Tuning a helical minibinder against a DUF2505 family protein

The target is a DUF2505 family protein from a Leptospiraceae bacterium: MKKIQVNQEFEVPLEKLLRAREERYKHLDKFPELKNVHIAEESREGNTLKQVRHIAISESLPQVVATLLPSGADTLVETSTFEETTHVHNFRVVPGGDLDHLFVIEGISKYFEKGDSRSARDYDIKVTSKAFLVSGLVESAIADVYAKQLEKDRKSILNFIEVLEKEAEQGGESES

The starting binder has 80 residues: DEEREFETIIRILAAAKKFKAELKKDDLTPEEKADLLVEALRKLKRLAKESGSPRVREVAAALYQVLIFAFISNVSDDDQ

Predicted starting complex, target first:
Amino acid sequence: MKKIQVNQEFEVPLEKLLRAREERYKHLDKFPELKNVHIAEESREGNTLKQVRHIAISESLPQVVATLLPSGADTLVETSTFEETTHVHNFRVVPGGDLDHLFVIEGISKYFEKGDSRSARDYDIKVTSKAFLVSGLVESAIADVYAKQLEKDRKSILNFIEVLEKEAEQGGESES
Amino acid sequence: DEEREFETIIRILAAAKKFKAELKKDDLTPEEKADLLVEALRKLKRLAKESGSPRVREVAAALYQVLIFAFISNVSDDDQ
């Protein structure tokens, strides 16, 4: 297996970070990169939000690629829980179909205050592959790409926070 | 046999390495990048089919994932 840790800091209070994390999905006109994520299942048990998300990576691929891949290879399925009082996110991501032997991503992320209007999120992630002879190569390659996606996600969150701040400033000017 | 399987897996790995190296070249158009991915996937699929080995097919399938994610990561990096 391949383990990675990713630590990200934000110059905003935790509440704003958590808002931005989820509210981006309500603004697909400004965040079209999120259109490939579909919430297939969602339920809440007390303070625990459970979700199953389908991520259609086929939209980022040439059309003909679908004809070359096994069924489900162009989709990711994420199963997760988010604890709304502790802000701990547990997640498991696999390829669609019967392809979870190719790789599995499992992780925990934690969101917390850093004081003085700062916040952070920390990831502990492992990638496991059962592919004959090449498991280490697959694990490392998938882990590297996932870490890059986390950095892009951080930038997306920062962009959304900037949008919220500009709207608040402009809304405050209209009353005189 | 196992020796033949191993030789085919080496060819699959070489094709994946070539794709990653070619994808890093400067001044590729989006269409050129797409062509590289399609050619690499077709080669892996052909090698797995010619082998007839379930283990070689599994290796190829795992590397399809590696190739498509490397492609997606490369394309989104160009968006800056």

The site is largely hydrophobic. One side is the target's stretch from Ile57 to Leu76, the other runs from Phe132 along a helix to Lys152, and a loop carrying His101, Leu102 and Phe103 completes it. The binder's third helix makes most of the contacts, while its first meets the target around Phe132 and its second around Val65. All structures and outcomes here are computed, not measured. Changes always refer to the binder, and each round starts from the running best.

The first round's variant, with Glu58Asp, Ser73Gln and Ser76Tyr on the third helix, is predicted to bind better. The shorter Asp58 gains a hydrogen bond to target His101, and Gln73 stays against target Val145. Tyr76 gives up serine's hydrogen bond to target Lys152 to lie against target Ser60 and bond to its backbone. Either new bond could help, and all three changes carry forward.

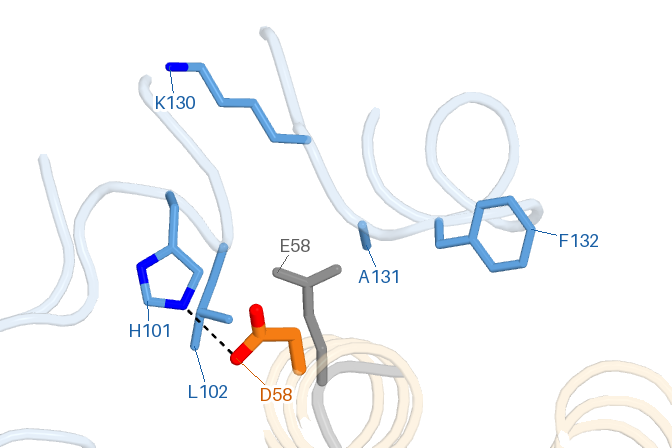
Glu58Asp near target His101 and Leu102, with the old side chain gray, the new one orange and target residues blue. Each close-up shows one of several predicted models, with close polar atoms joined by dashes; the discussion ignores those that don't recur across predictions.

In round two, Leu41Phe, Lys45Arg, Tyr64Lys and Tyr76Ala sharply decrease predicted affinity. On the second helix, Phe41 trades target Val65 and Leu68 for Leu69, and Arg45 finds no lasting partner. Lys64 loses tyrosine's packing on target Leu69 and Pro70, and Ala76 cannot reach target Ser60. The losses probably add up.

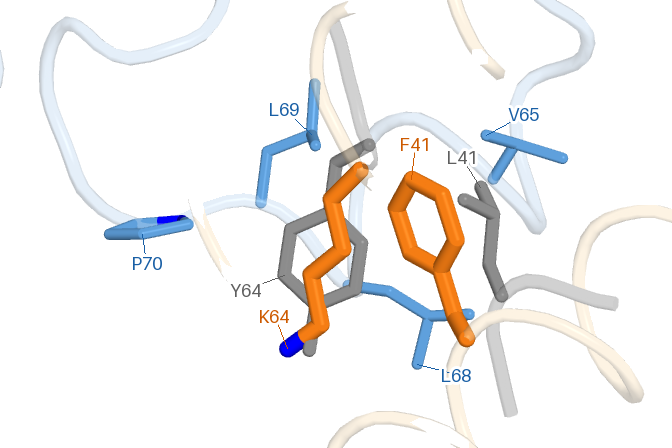
Leu41Phe and Tyr64Lys beside target Val65, Leu68, Leu69 and Pro70.

After Ala62Val, Val66Ile and Tyr76Glu in round three, the binder shows a computed loss in affinity. Val62 adds target Phe103 and Ile66 adds target Ile142, while Glu76 leaves target Ser60 for a salt bridge to Lys152. Binder Ala61, Phe69 and Ile72 each lose a partner, so the added bulk may disturb neighboring packing.

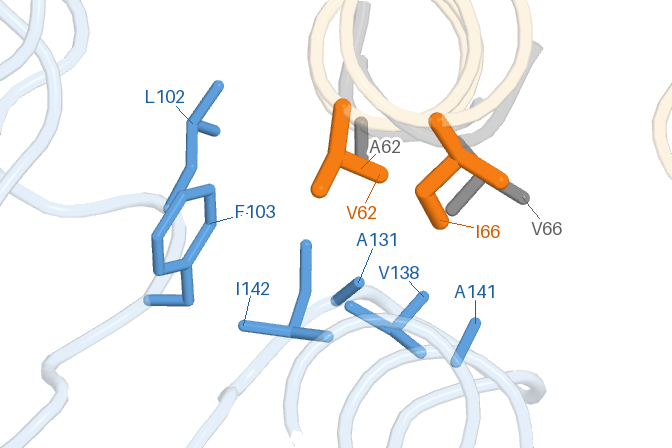
Ala62Val and Val66Ile among target Phe103, Val138 and Ile142.

One would expect round four's variant, Ala61Asp, Ile68Ala and Asp77Glu, to bind more weakly than the running best. Asp61 leaves target Leu102 and sets a charge against Leu99, Ala68 loses target Leu69, and Glu77 drops the salt bridge to target Lys152. Any of these could contribute.

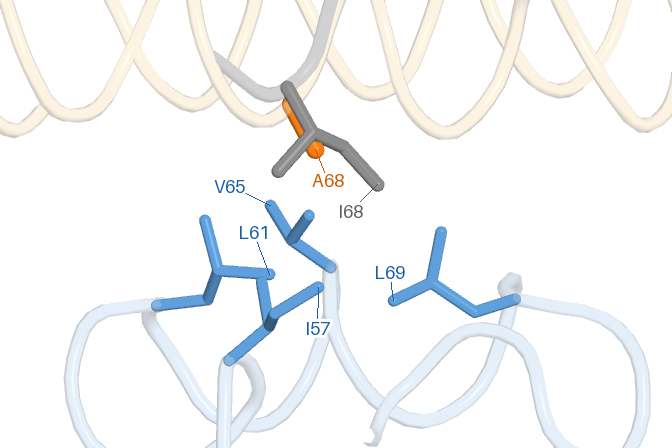
Ile68Ala facing target Ile57, Leu61 and Leu69.

Round five's variant, Phe69Thr, Phe71Gln, Ile72Leu and Gln73Met, is modelled to bind worse. Thr69 loses the ring's contacts with target Ile57, Leu76 and Val145, and Gln71 only grazes target Leu61. Leu72 reaches target Leu76 and Met73 adds target Tyr146 and Gln149, but this apparently cannot make up for replacing two aromatic rings with polar groups.

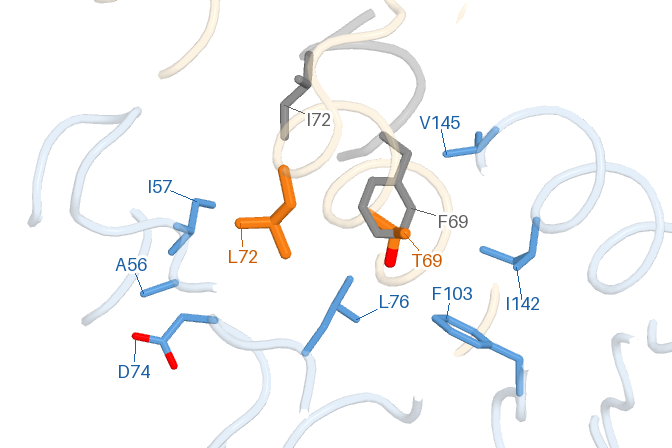
Phe69Thr and Ile72Leu with target Ile57, Leu76, Phe103 and Val145.

In round six, Glu5Met, Leu41Ala, Ala62Leu and Phe69Tyr greatly lower computed affinity. Met5 settles on target Phe132 and Leu62 adds target Phe103 and Ala131. However, Ala41 is too short to hold target Val65 and Leu68, and Tyr69 loses target Leu76 and Ile142. Its hydroxyl may suit this greasy pocket poorly.

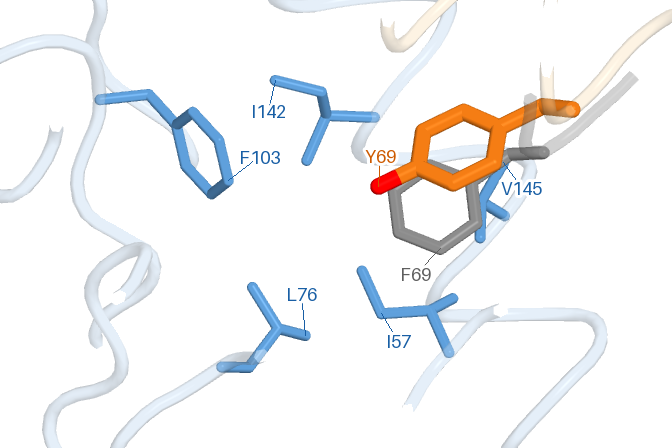
Phe69Tyr among target Ile57, Leu76, Ile142 and Val145.

After Leu13Val, Ala62Val, Leu63Phe and Gln65Ile in round seven, the binder shows a predicted gain in affinity. Ile65 gives up a hydrogen bond to the backbone of target Ala73 and instead rests against Ala73, Pro95 and Phe103. Val62 adds target Ile142, Phe63 makes firmer contact with target Val138, and Val13 shifts from target Val134 to Leu137. A closer hydrophobic fit is the likely reason, though no single change can claim it. All four carry forward.

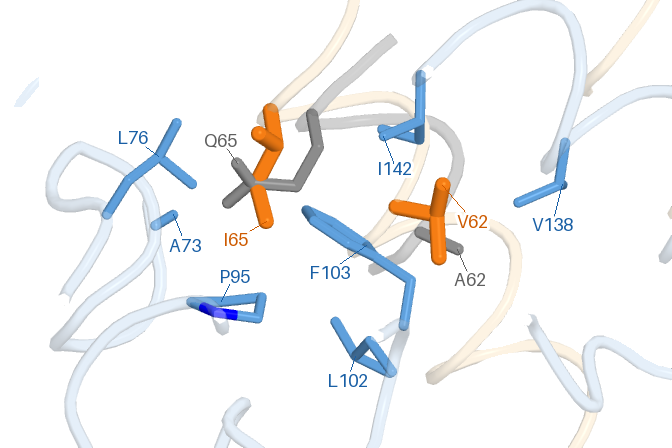
Gln65Ile and Ala62Val with target Ala73, Pro95, Phe103 and Ile142.

Round eight's Leu41Phe, Arg42Ile and Phe63Tyr would be expected to weaken binding. Target Leu68 loses its contacts with both binder positions 41 and 42, while Tyr63 keeps target Val138. A looser hold by the second helix is a plausible cause.

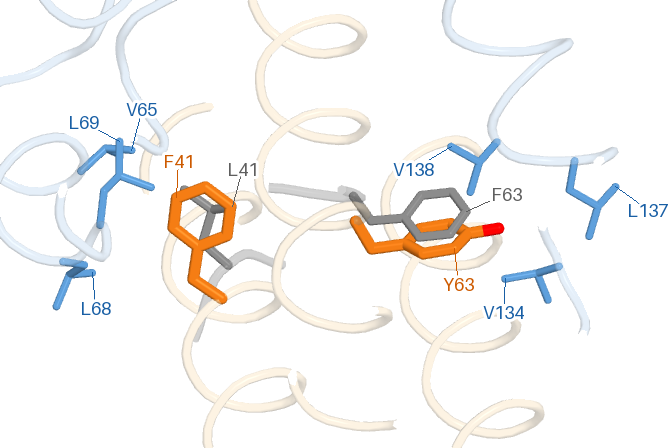
Leu41Phe and Phe63Tyr with target Val65, Leu68 and Val138.

Round nine's variant, Phe19Tyr, Glu31Pro, Tyr64Ile and Ile68Ser, is predicted to bind about as well, and the running best stands. The first two changes lie off the interface. Ile64 keeps only target Pro70, and Ser68 only target Leu61. Binder Val38 picks up target Val65 and Leu68, but the contacts do not fully explain why so much lost packing is tolerated.

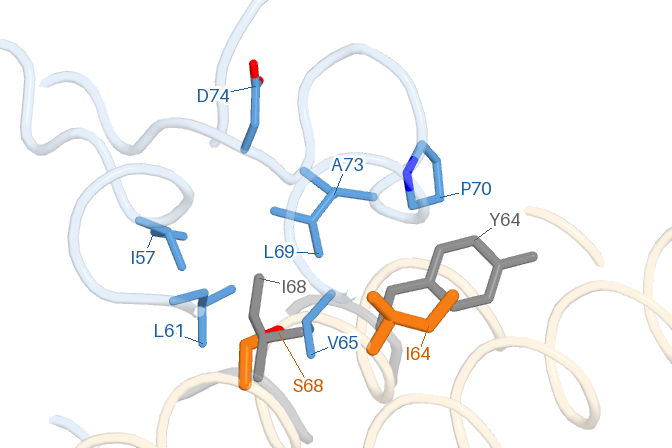
Ile68Ser and Tyr64Ile near target Leu61, Leu69 and Pro70.

In round ten, Phe6Tyr, Leu41Ala, Arg55Asp and Asp58Ser decrease modelled affinity. Tyr6 and Asp55 retain target Leu133 and Phe132, respectively. The cost more likely comes from Ala41, which loses target Val65 and Leu69, or Ser58, which loses the hydrogen bond to target His101. Binder Tyr76 also comes away from target Ser60.

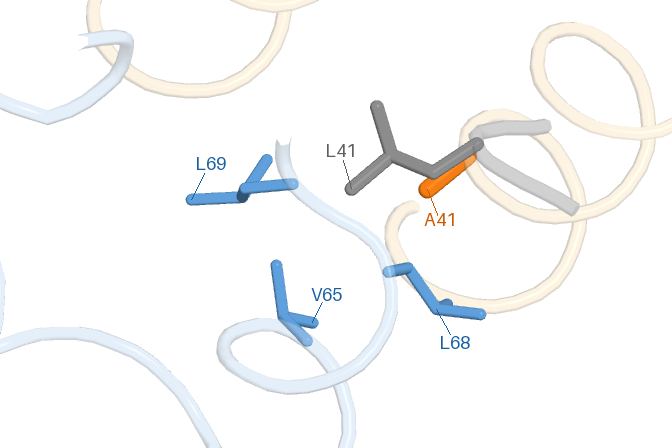
Leu41Ala opposite target Val65, Leu68 and Leu69.

After Leu41Glu, Phe69Tyr, Phe71Gln and Tyr76Trp in round eleven, the binder shows a large predicted loss in affinity. Glu41 brings a charge to a hydrophobic patch and keeps only target Leu68. Gln71 lets go of target Leu61 and Pro62, and Trp76 loses the bond to target Ser60. Tyr69 keeps its partners and adds target Phe103, so the contacts point mainly to the other three.

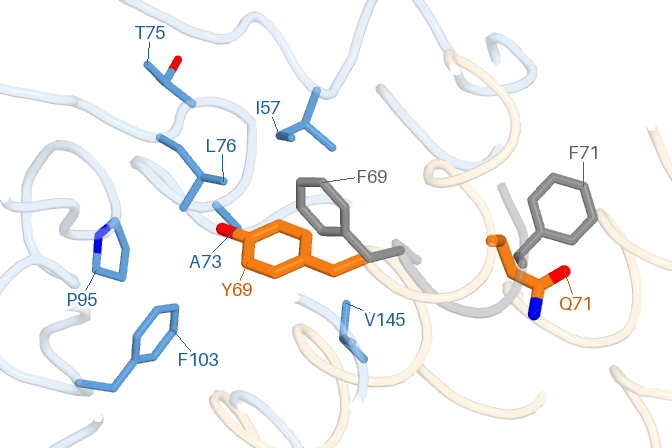
Phe69Tyr and Phe71Gln, shown with target Ile57, Leu76, Phe103 and Val145.

One would expect round twelve's variant, Ile9Phe, Arg55Gln, Asp58Glu and Phe69Ile, to bind more weakly. Phe9 and Gln55 both draw back from target Phe132, and Ile69 no longer reaches target Leu76. Glu58 preserves the bond to target His101, which makes lost packing the likelier explanation.

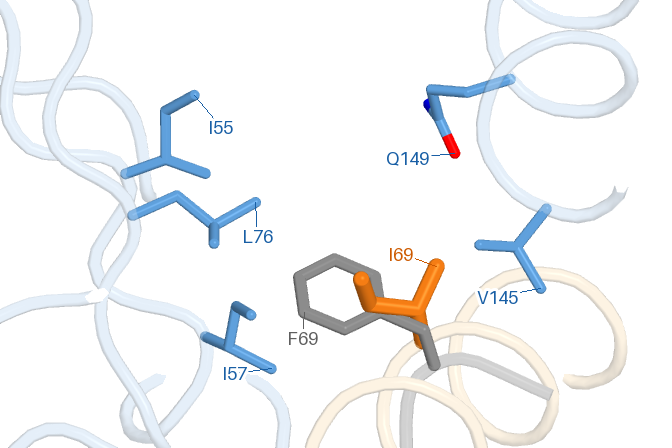
Phe69Ile among target Ile57, Leu76 and Val145.

Round thirteen's variant, Ile68Ser, Ala70Gln and Tyr76Glu, is computed to bind about as well and is not kept. Ser68 again holds only target Leu61, and Gln70 just brushes target Val145. Glu76 exchanges target Ser60 for a salt bridge to Lys152, and binder Lys45 bonds to the backbone of target Leu68. These polar contacts may offset the lost packing.

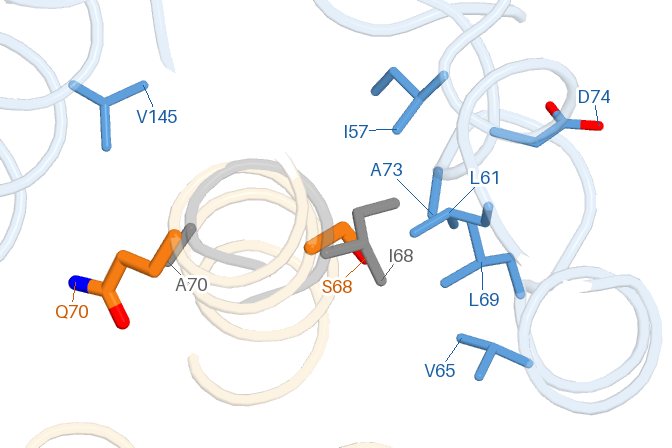
Ile68Ser and Ala70Gln with target Leu61, Leu69 and Val145.

In round fourteen, Leu37Phe, Leu41Met and Tyr76Thr reduce predicted affinity. Phe37 adds target Leu61 and Pro62, but Met41 loses target Leu68 and Leu69, and Thr76 bonds to target Lys152 in place of Ser60. Methionine is hydrophobic too, so leucine's branched shape may matter at position 41.

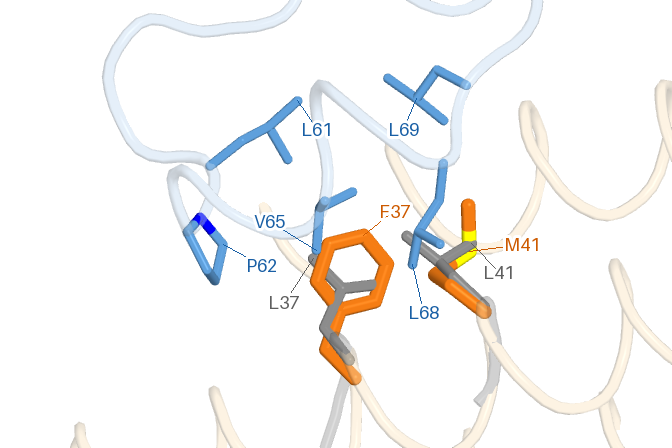
Leu41Met and Leu37Phe along target Leu61, Pro62, Val65 and Leu68.

After Val66Ile, Ile68Ala and Phe69Leu in round fifteen, modelled affinity is level with the running best, which stays. Ile66 adds target Val138, Ala68 makes only glancing contacts, and Leu69 holds target Ile57 and Val145 but loses Leu76. Binder Val38 and Lys45 again gain contacts with target Leu68, perhaps compensating.

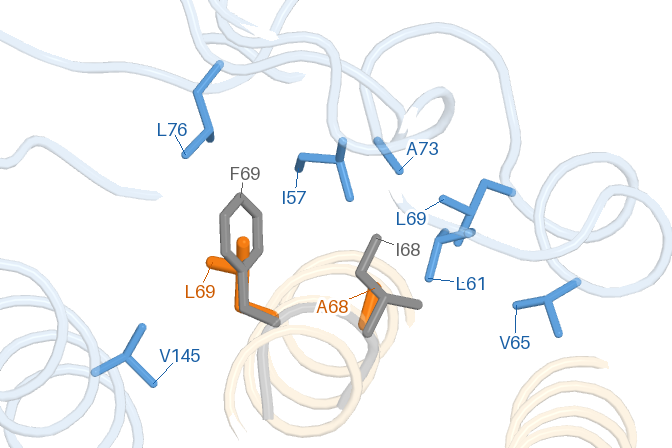
Phe69Leu and Ile68Ala with target Ile57, Leu61, Leu76 and Val145.

Round sixteen's Leu41Lys, Arg42His, Ile68Leu and Gln80Arg would be expected to weaken binding greatly. Lys41 bonds to the backbone of target Leu68 and touches Pro70, but abandons leucine's packing, and His42 leaves the interface. Leu68 on the binder keeps most of isoleucine's partners and Arg80 hardly meets the target, so suspicion falls on the second helix.

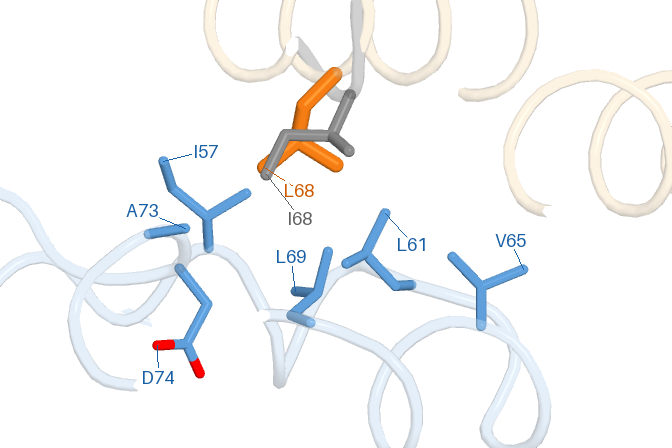
Ile68Leu beside target Ile57, Leu61, Leu69 and Asp74.

Round seventeen's variant, Val13Ala, Phe69Trp, Phe71Leu and Tyr76Phe, is predicted to bind worse. The bulkier Trp69 reaches target Ile105 and Tyr146 but loses Ile57. Ala13 loses target Leu137, Leu71 loses target Pro62, and Phe76 has no hydroxyl to offer target Ser60. The scattered losses seem to outweigh the new contacts.

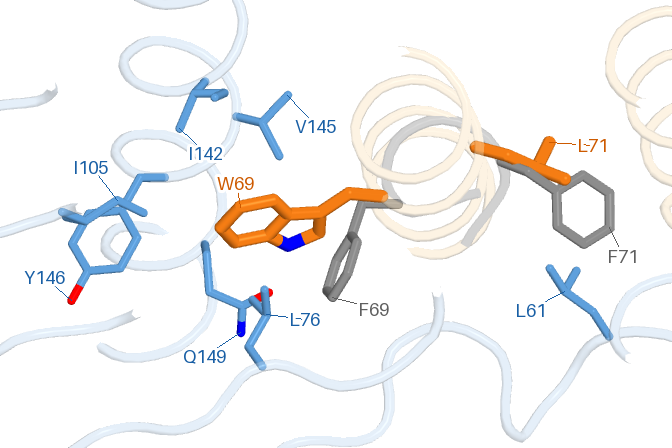
Phe69Trp and Phe71Leu with target Leu61, Leu76, Ile105 and Tyr146.

The best design overall is round seven's, predicted to bind far better than the start. It carries Leu13Val, Glu58Asp, Ala62Val, Leu63Phe, Gln65Ile, Ser73Gln and Ser76Tyr: DEEREFETIIRIVAAAKKFKAELKKDDLTPEEKADLLVEALRKLKRLAKESGSPRVRDVAAVFYIVLIFAFIQNVYDDDQ

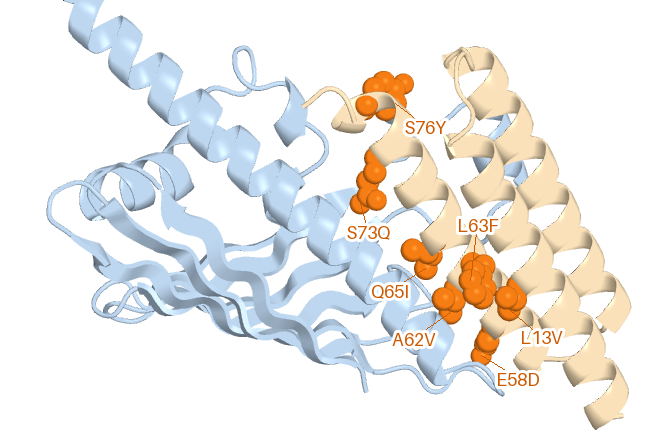
The whole final complex, with the target pale blue, the binder pale orange and side chains that differ from the start as orange spheres.

The predictions favor a binder with a hydrophobic face on its third helix: Val62, Phe63, Ile65 and Val66 against the target surface around Phe103, Val138 and Ile142, Phe69 among target Ile57, Leu76 and Val145, and Phe71 on target Leu61 and Pro62. Polar contacts flank that face, from Asp58 to target His101, Gln73 to target Gln149, Tyr76 to target Ser60 and Asp77 to target Lys152. The first helix covers target Phe132 through Leu137, and the second sets Leu41 against target Val65, Leu68 and Leu69.

Because changes always come in groups, preferences at single positions are inferences. Leucine at binder position 41 is the most consistent, since every variant replacing it fares worse, whether the substitute is small, large or charged. The predictions also discourage replacing Arg42 or Phe71, or putting threonine, isoleucine, tyrosine or tryptophan at 69. They leave more room for a small residue at 68, which in some combinations holds level even alongside leucine at 69 or glutamate at 76.